The target is EIIBCA-Man from Lachnospiraceae.

Target sequence: MKILCVTKCPTGMVQTYVAAEKLEQAGKKLGVDLSVETQGAMGIQNQFSPEQIDEADYIVIAADVAIDEASRFGNKKLYVTSLEDAIVHPEQILESLTTKSYSYQDAAVSNKKILG

Starting nanobody binder, numbered sequentially along the chain: EVQLVESGGGLVQPGGSLRLSCAASGFDISIFMMSWVRQAPGKGLEWIGRIQGNGSTDYNPSLKSLVTISRDNSKNTLYLQMNSLRAEDTATYYCAKPGPSYDDDEDYSKQKYYWGQGTTVTVSS

This is the structural model for those sequences.
């Protein structure tokens, strides 16, 4: 099972990287196979390859603004949440993937600000 | 809700083999680390091994040659294969899933676990 996470805050600064670190720490603690792409002020770091996206089962979007290249996830299940949620409750996000993740189409309706 | 139900226990002769199952519900078994433990009558818990979300396995060194952990993600089920069973392998066998830590300054070593009710294996002639 492969989980991909995207983080992005309005300034592309501290919260983007803190959320990524929190998600990575939670993954190690729970034994989850995850990778995090940060969309920061210096550009996209750890950008997912098409192969990584194809292999992924769930995508976590922890963002307070529109993420770049959201259409890459068009055939994936998305868990869309705030950066604060990822910073404060990263393990709960991973625990809820199967019940609170939605198709891209459904997630986009409820999260147009984030998924465009 | 998270539920774990072990099955496949029973009476087996020494030298025999047995495969235990752990049916999971309320979560996807392939996301999280899953563990097997056992408790022999009158003794404490003994860790058998684990399988991580990426599929890698680690085993108790004293049991490594006798056990194999696997899963069938389409059935949301964890397995423990045991071979060359001996009387000392008589125990109740449990599967376990890690739970979330509570917030604020908690030690990562204080992991909460969800447990099944267990399945009993008896190795006897």
């Amino acid at each position: 099972m492969k989980i991909l996470c995207v983080t992005k805050c309005p300034t592309g600064m501290v919260q983007t990287y803190v959320a990524a670190e929190k998600l990575e720490q939670a993954g190690k603690k729970l034994g989850v196979d995850l990778s995090v792409e940060t969309q920061g002020a210096m550009g996209i770091q750890n950008q997912f390859s098409p192969e990584q996206i194809d292999e992924a089962d769930y995508i976590v979007i922890a963002a307070d603004v529109a993420i770049d290249e959201a259409s890459r996830f068009g055939n994936k299940k998305l868990y869309v949440t705030s950066l604060e949620d990822a910073i404060v409750h990263p393990e709960q996000i991973l625990e809820s993937l199967t019940t609170k993740s939605y198709s891209y189409q459904d997630a986009a309706v409820s999260n147009k600000k984030i998924l465009g | 809700e998270v539920q774990l139900v072990e099955s496949g226990g029973g009476l087996v002769q020494p030298g025999g083999s047995l495969r235990l199952s752990c049916a999971a519900s309320g979560f996807d078994i392939s996301i999280f680390m899953m563990s097997w433990v056992r408790q022999a009558p009158g003794k404490g818990l003994e860790w058998i091994g684990r399988i991580q979300g990426n599929g890698s396995t680690d085993y108790n060194p004293s049991l490594k040659s006798l056990v194999t952990i696997s899963r069938d993600n389409s059935k949301n089920t964890l397995y423990l294969q045991m071979n060359s069973l001996r009387a000392e392998d008589t125990a109740t066998y449990y599967c376990a899933k890690p739970g979330p830590s509570y917030d604020d300054d908690e030690d990562y070593s204080k992991q909460k676990y969800y447990w099944g009710q267990g399945t009993t294996v008896t190795v006897s002639s």

All structures and outcomes described here are computed predictions, not laboratory measurements.

## Mutant 1: M33Y

M33Y gives a binder predicted to be worse than the starting design, which remains the reference, the best design so far. Binder M33, in CDR1, rests against target L30 and G31 and shares a backbone hydrogen bond with L30. With tyrosine, no reliable complex emerges. A rigid ring may not fit where the flexible methionine lies.

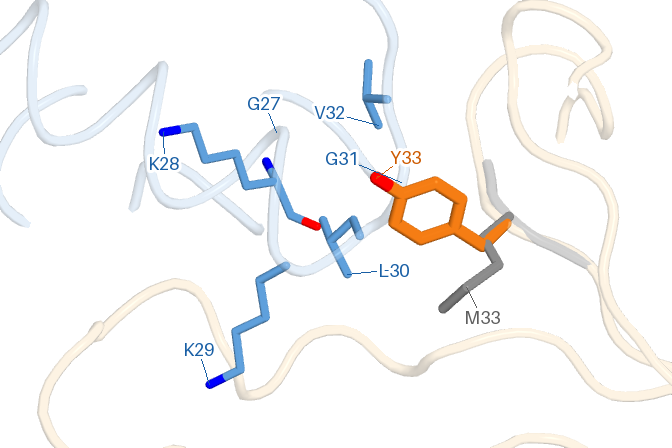
M33Y overlaid on the reference pose near target K29, L30 and G31, with the old side chain gray, the new one orange and target residues blue. Dashes in these pictures mark polar contacts in a single prediction; the description keeps to bonds found in a majority of the models.

## Mutant 2: Y108F

Predicted binding after Y108F is about on par with that of the reference, and the substitution is not kept. Binder Y108, in CDR3, lies against target K29. Phenylalanine, which lacks only the hydroxyl, makes no lasting contact, suggesting that the original packing contributes little.

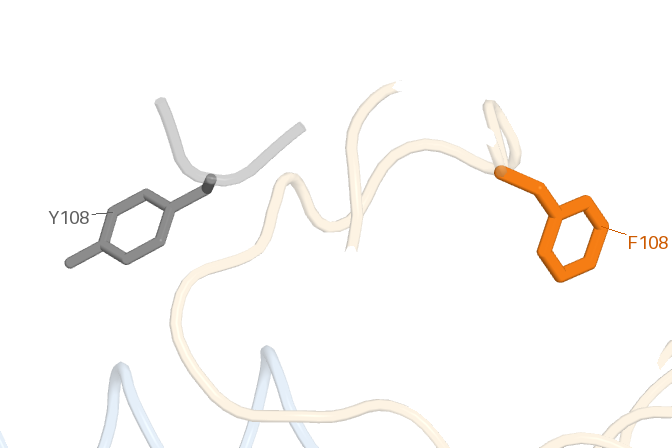
Y108F, with the old binder overlaid on the new pose and no target residue close enough to show.

## Mutant 3: Y108T

Once Y108T is in the sequence, affinity is expected to be higher, and this mutant becomes the reference. The small, polar threonine only grazes target K29, against which tyrosine packs. The contacts do not explain the gain, since phenylalanine also gives up that packing without benefit.

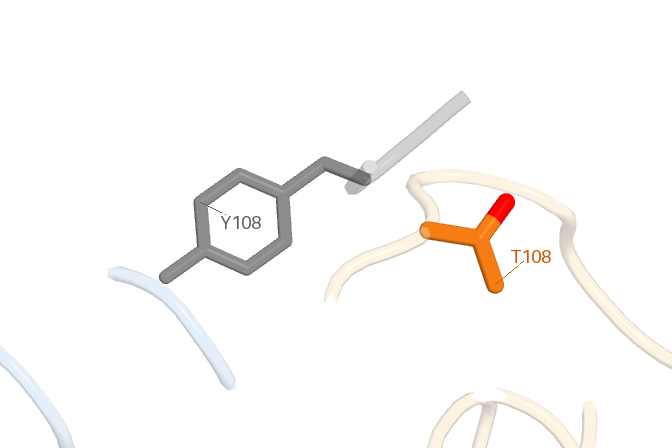
Y108T, with the old binder overlaid on the new pose and no target residue within drawing range.

## Mutant 4: M33Y

With M33Y added to the Y108T background, the modelled association is far weaker than in the reference, so methionine stays. Binder M33 now both packs and forms backbone hydrogen bonds with target L30 and G31, while the mutant again cannot be placed with confidence. Such bonds need the two main chains close together, which probably leaves little room for a ring.

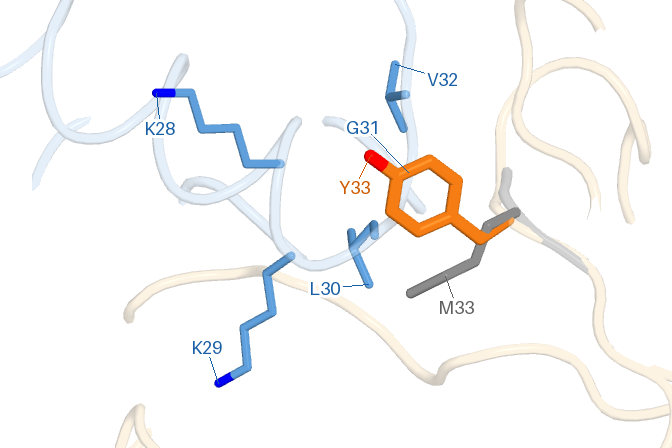
M33Y overlaid on the reference pose beside target L30, G31 and V32.

## Mutant 5: F32R

In the F32R mutant, predicted recognition of the target is far poorer than in the reference, and the substitution is dropped. Binder F32, in CDR1, sits among target L30, V32, L94 and E95. Arginine yields no dependable binding mode. Although it could in principle pair with E95, it would also bring a charge among three hydrophobic side chains, a likely source of the loss.

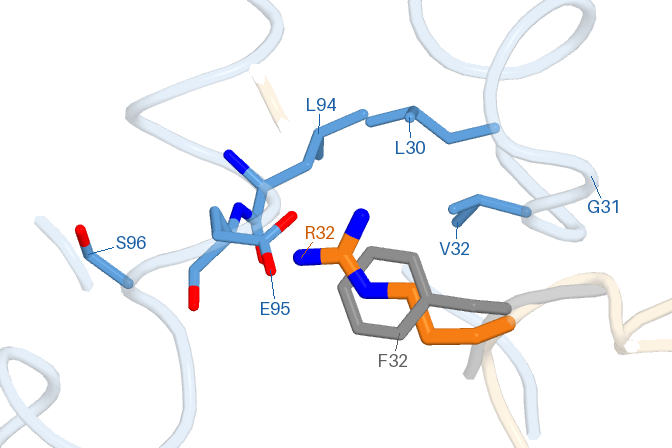
F32R overlaid on the reference pose among target L30, V32, L94 and E95.

## Mutant 6: S101G

S101G makes a far worse binder in the prediction and is not carried forward. Binder S101, in CDR3, has a hydrogen bond to target K29 and a backbone hydrogen bond to target E91. With glycine, the binder's placement becomes uncertain. Glycine removes the hydroxyl and loosens the chain, either of which may matter in this background.

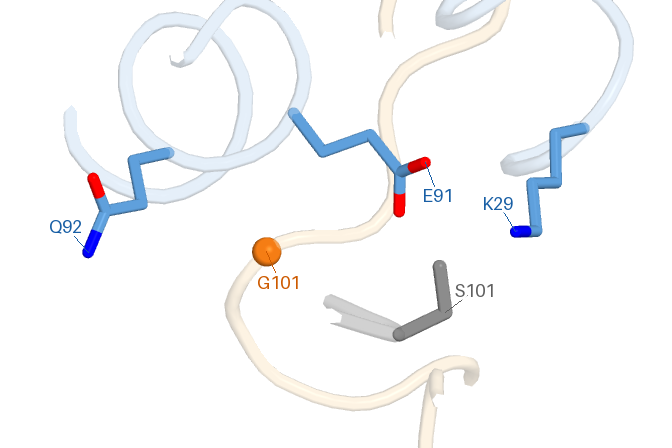
S101G overlaid on the reference pose near target K29, E91 and Q92.

## Mutant 7: Y102S

Computed binding after Y102S roughly matches that of the reference, which is retained. Binder Y102, in CDR3, leans on target Q92, whereas the much shorter serine has no persistent partner. A large side chain can apparently touch the target without adding much to the interaction.

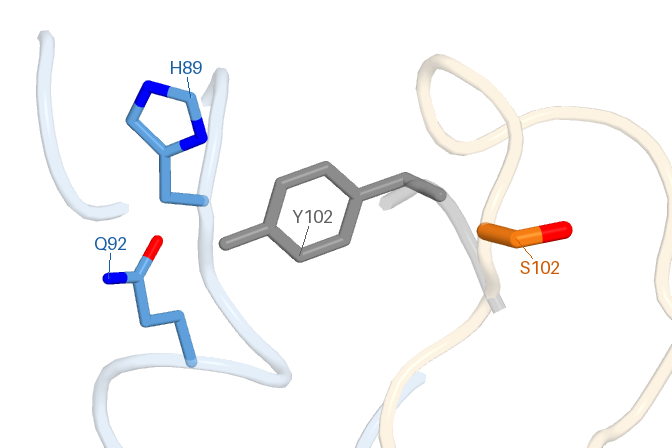
Y102S beside target H89 and Q92.

## Mutant 8: F32L

With F32L in place, affinity is predicted to be far lower, so phenylalanine is kept. The packing of binder F32 against target L30, V32, L94 and E95 gives way to a poorly defined complex. Leucine is nonpolar, so charge cannot be the whole explanation for the arginine result. Together, the two mutants suggest that this site needs the size and flat shape of the aromatic ring.

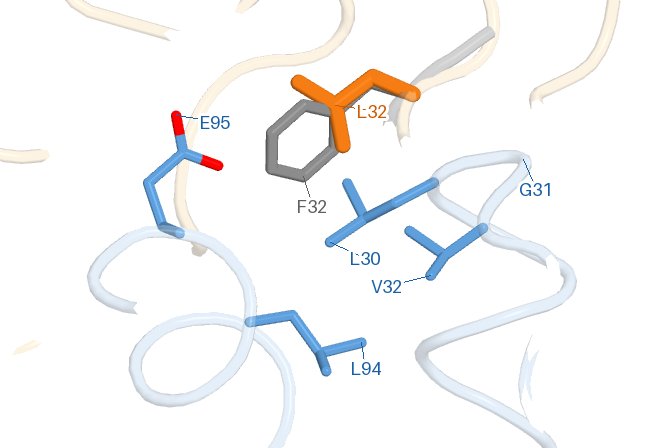
F32L overlaid on the reference pose among target L30, V32, L94 and E95.

## Mutant 9: Y102H

In the Y102H mutant, the modelled interaction is about as strong as in the reference, which stays unchanged. Histidine does not maintain the contact of binder Y102 with target Q92, and elsewhere binder M33 loses its backbone hydrogen bond with target G31. Neither interaction appears essential here.

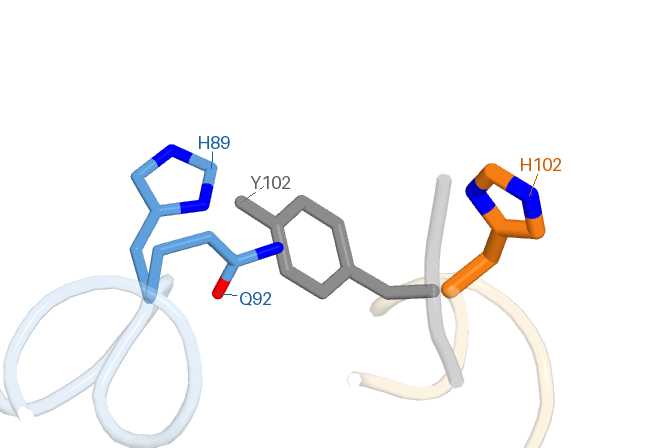
Y102H beside target H89 and Q92.

## Mutant 10: Q111E

Recognition of the target by the Q111E mutant is predicted to be far poorer, and the reference stands. Binder Q111, in CDR3, packs against target K29, but glutamate leaves no convincing bound arrangement. An acid beside a lysine might seem favorable. However, target E91 is also nearby, and repulsion or the cost of stripping water from the new charge may outweigh the attraction.

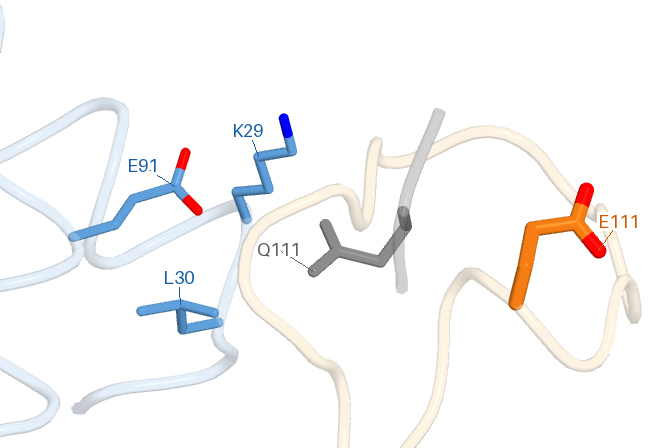
Q111E overlaid on the reference pose near target K29, L30 and E91.

## Mutant 11: S30G

S30G yields a far better predicted binder and joins Y108T in the reference. Binder S30, in CDR1, simply rests on target M1, whereas glycine forms a hydrogen bond with it, main chain to main chain. Nearby, binder D28 gains packing against M1, a hydrogen bond to target Y58 and a backbone hydrogen bond to target T98. Glycine's small size and conformational freedom plausibly let the loop settle closer, so that removing one side chain helps a neighbor engage.

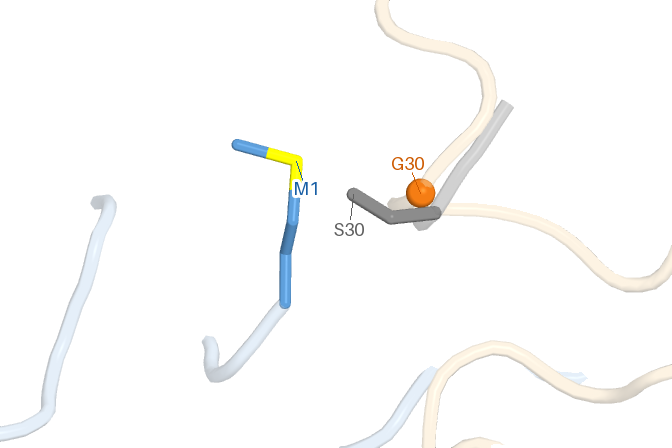
S30G next to target M1.

## Mutant 12: D28N

Binding after D28N is computed to be worse than that of the reference, so aspartate stays. Binder D28, in CDR1, touches target M1, Y58 and T98 and hydrogen bonds to the last two. Asparagine keeps only the M1 contact, and new packing of binder I31 on M1 does not compensate. Because the two side chains are similar in size, the carboxylate's strength as a hydrogen bond acceptor is the likely difference.

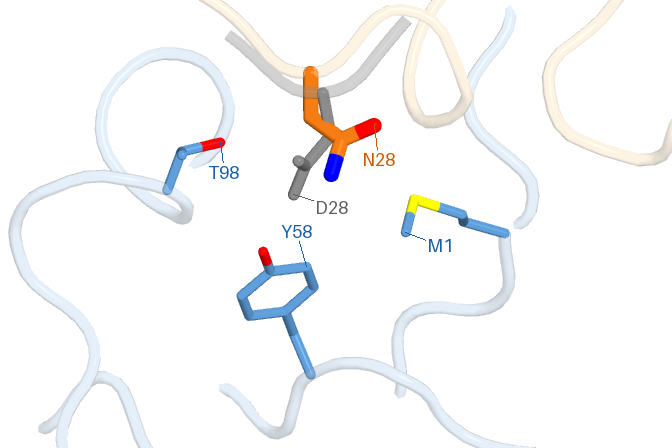
D28N with target M1, Y58 and T98.

## Mutant 13: Y102H

Once Y102H is added to the S30G/Y108T background, expected affinity is essentially unchanged, and the substitution is set aside. Binder Y102 only brushes target Q92 in this reference, and histidine finds no stable contact. This agrees with the earlier tolerance of both serine and histidine.

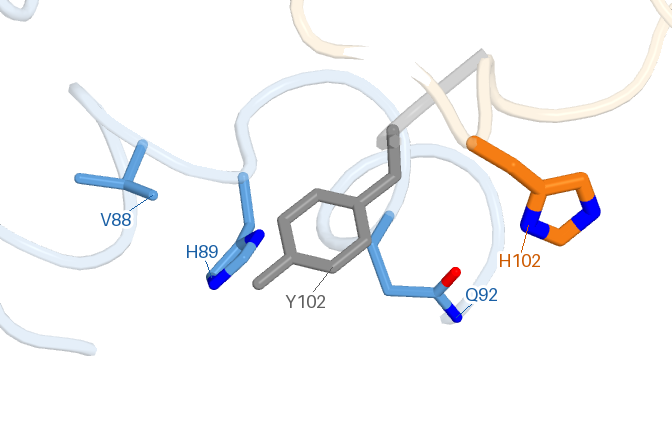
Y102H near target V88, H89 and Q92.

## Mutant 14: G99I

In the G99I mutant, the predicted hold on the target is stronger than in the reference, and the substitution is carried forward. Binder position 99, in CDR3, makes only glancing contact with target L30 and E91 both before and after, so the contacts do not account for the gain. One possibility is that the branched isoleucine restricts the loop to a shape suited to binding.

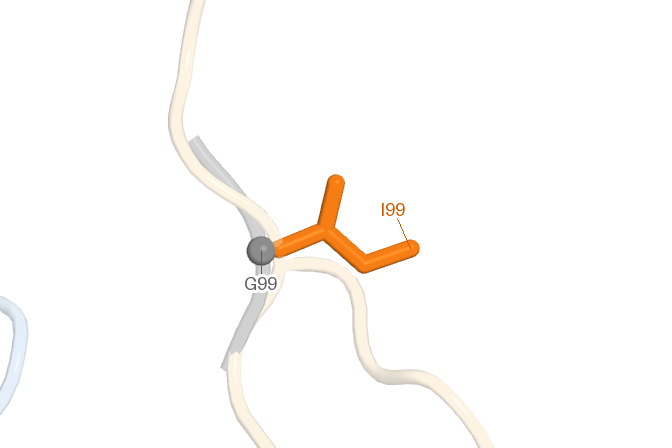
G99I, with no target residue near enough to be drawn.

## Mutant 15: G30M

In the G30M mutant, modelled recognition is poorer than in the reference, so glycine remains. Methionine packs against target M1 but loses the backbone hydrogen bond to it. Binder D28 also loses the very contacts with target M1, Y58 and T98 that came with S30G. New CDR3 interactions, binder Y102 against target H89 and a hydrogen bond from binder E106 to target Q25, do not make up the difference. The reversal supports the idea that a side chain here hinders the seating of CDR1.

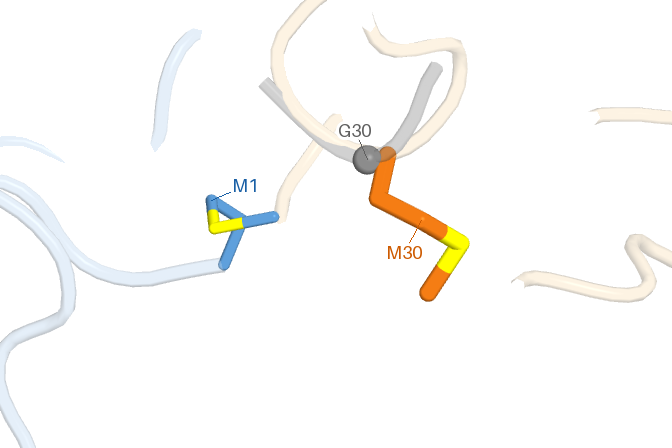
G30M next to target M1.

## Mutant 16: P100L

P100L produces a binder predicted to be far worse and is discarded. Binder P100, in CDR3, lies against target E91 and E95. Leucine instead contacts target A26, K29, L30 and E91, with a backbone hydrogen bond to E91. Binder I31 and K97 also gain packing, but binder D28 loses its hold on target T98. Replacing the rigid proline may shift the binder enough to disturb CDR1, and added contacts need not mean a better fit.

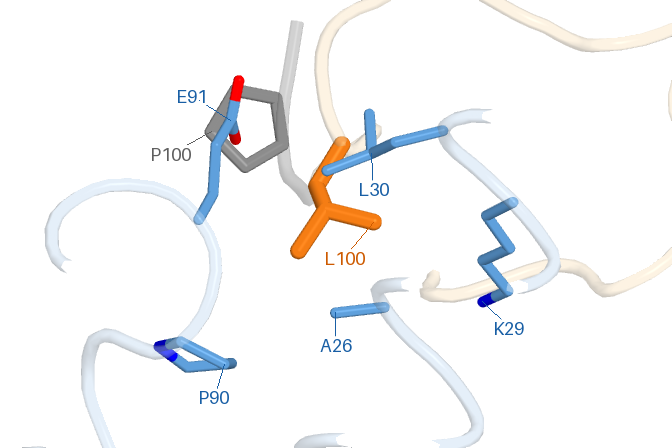
P100L, with the old binder overlaid on the new pose, near target A26, K29, L30 and E91.

## Mutant 17: S101G

Predicted binding after S101G is now about level with that of the reference, which keeps its serine. Binder S101 has backbone hydrogen bonds to target E91 and Q92. Glycine retains the one to E91, while binder D104 loses a salt bridge with target K22. The same substitution is very costly in mutant 6, so S30G and G99I may have made the interface less reliant on this serine, although their roles cannot be separated.

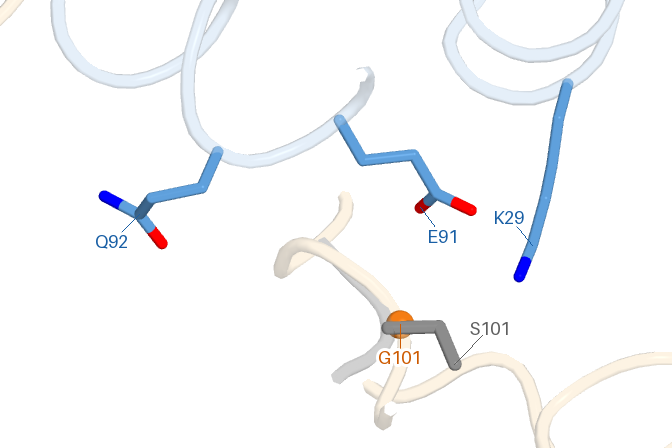
S101G near target K29, E91 and Q92.

## Mutant 18: D104Y

With D104Y in the sequence, computed affinity stays about the same, and the reference is kept. Binder D104, in CDR3, forms a salt bridge with target K22, which tyrosine trades for a faint touch on target V88. As in the preceding mutant, the bridge seems dispensable, perhaps because water competes well for both charges.

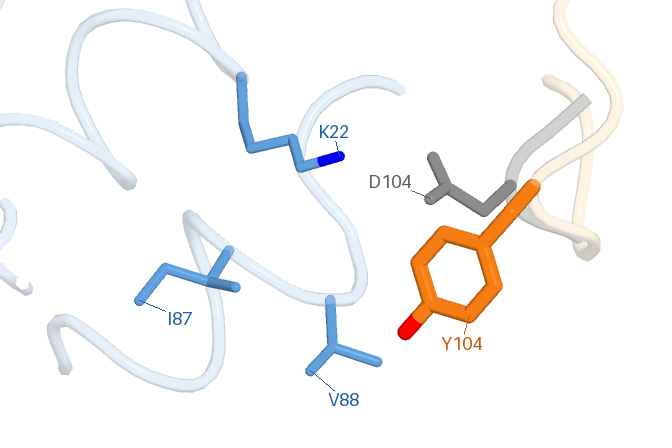
D104Y near target K22, I87 and V88.

## What the target favors

The best design is S30G/G99I/Y108T, predicted to bind far better than the starting nanobody and to form a confidently modelled interface.

Final sequence: EVQLVESGGGLVQPGGSLRLSCAASGFDIGIFMMSWVRQAPGKGLEWIGRIQGNGSTDYNPSLKSLVTISRDNSKNTLYLQMNSLRAEDTATYYCAKPIPSYDDDEDTSKQKYYWGQGTTVTVSS

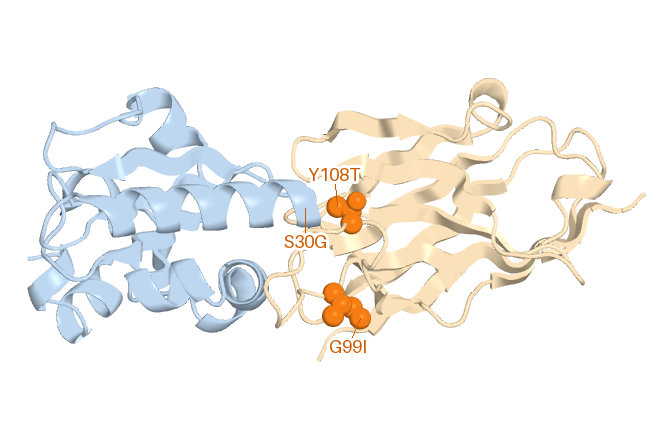
The final complex, with the target pale blue, the binder pale orange and the S30G/G99I/Y108T substitutions as orange spheres.

The predictions favor a binder whose CDR1 fits closely against the target. Binder F32 supplies an aromatic ring for the patch of target L30, V32 and L94, and the flexible binder M33 lies along target L30 and G31. Glycine at binder position 30 allows a backbone bond to target M1, and aspartate at 28 hydrogen bonds to target Y58 and T98. Binder G53 bonds to the backbone of target M1 and G31, and binder K97 pairs with target E95, though neither is tested by substitution.

In CDR3, the predictions favor isoleucine over glycine at 99, proline at 100 and threonine over an aromatic residue at 108. Serine is the safer choice at 101, where tolerance of glycine depends on the background, while 102 and 104 accept the replacements tried. They argue against serine or methionine at binder position 30, asparagine at 28, loss of the ring at 32, tyrosine at 33, leucine at 100 and, in the background tested, a negative charge at 111.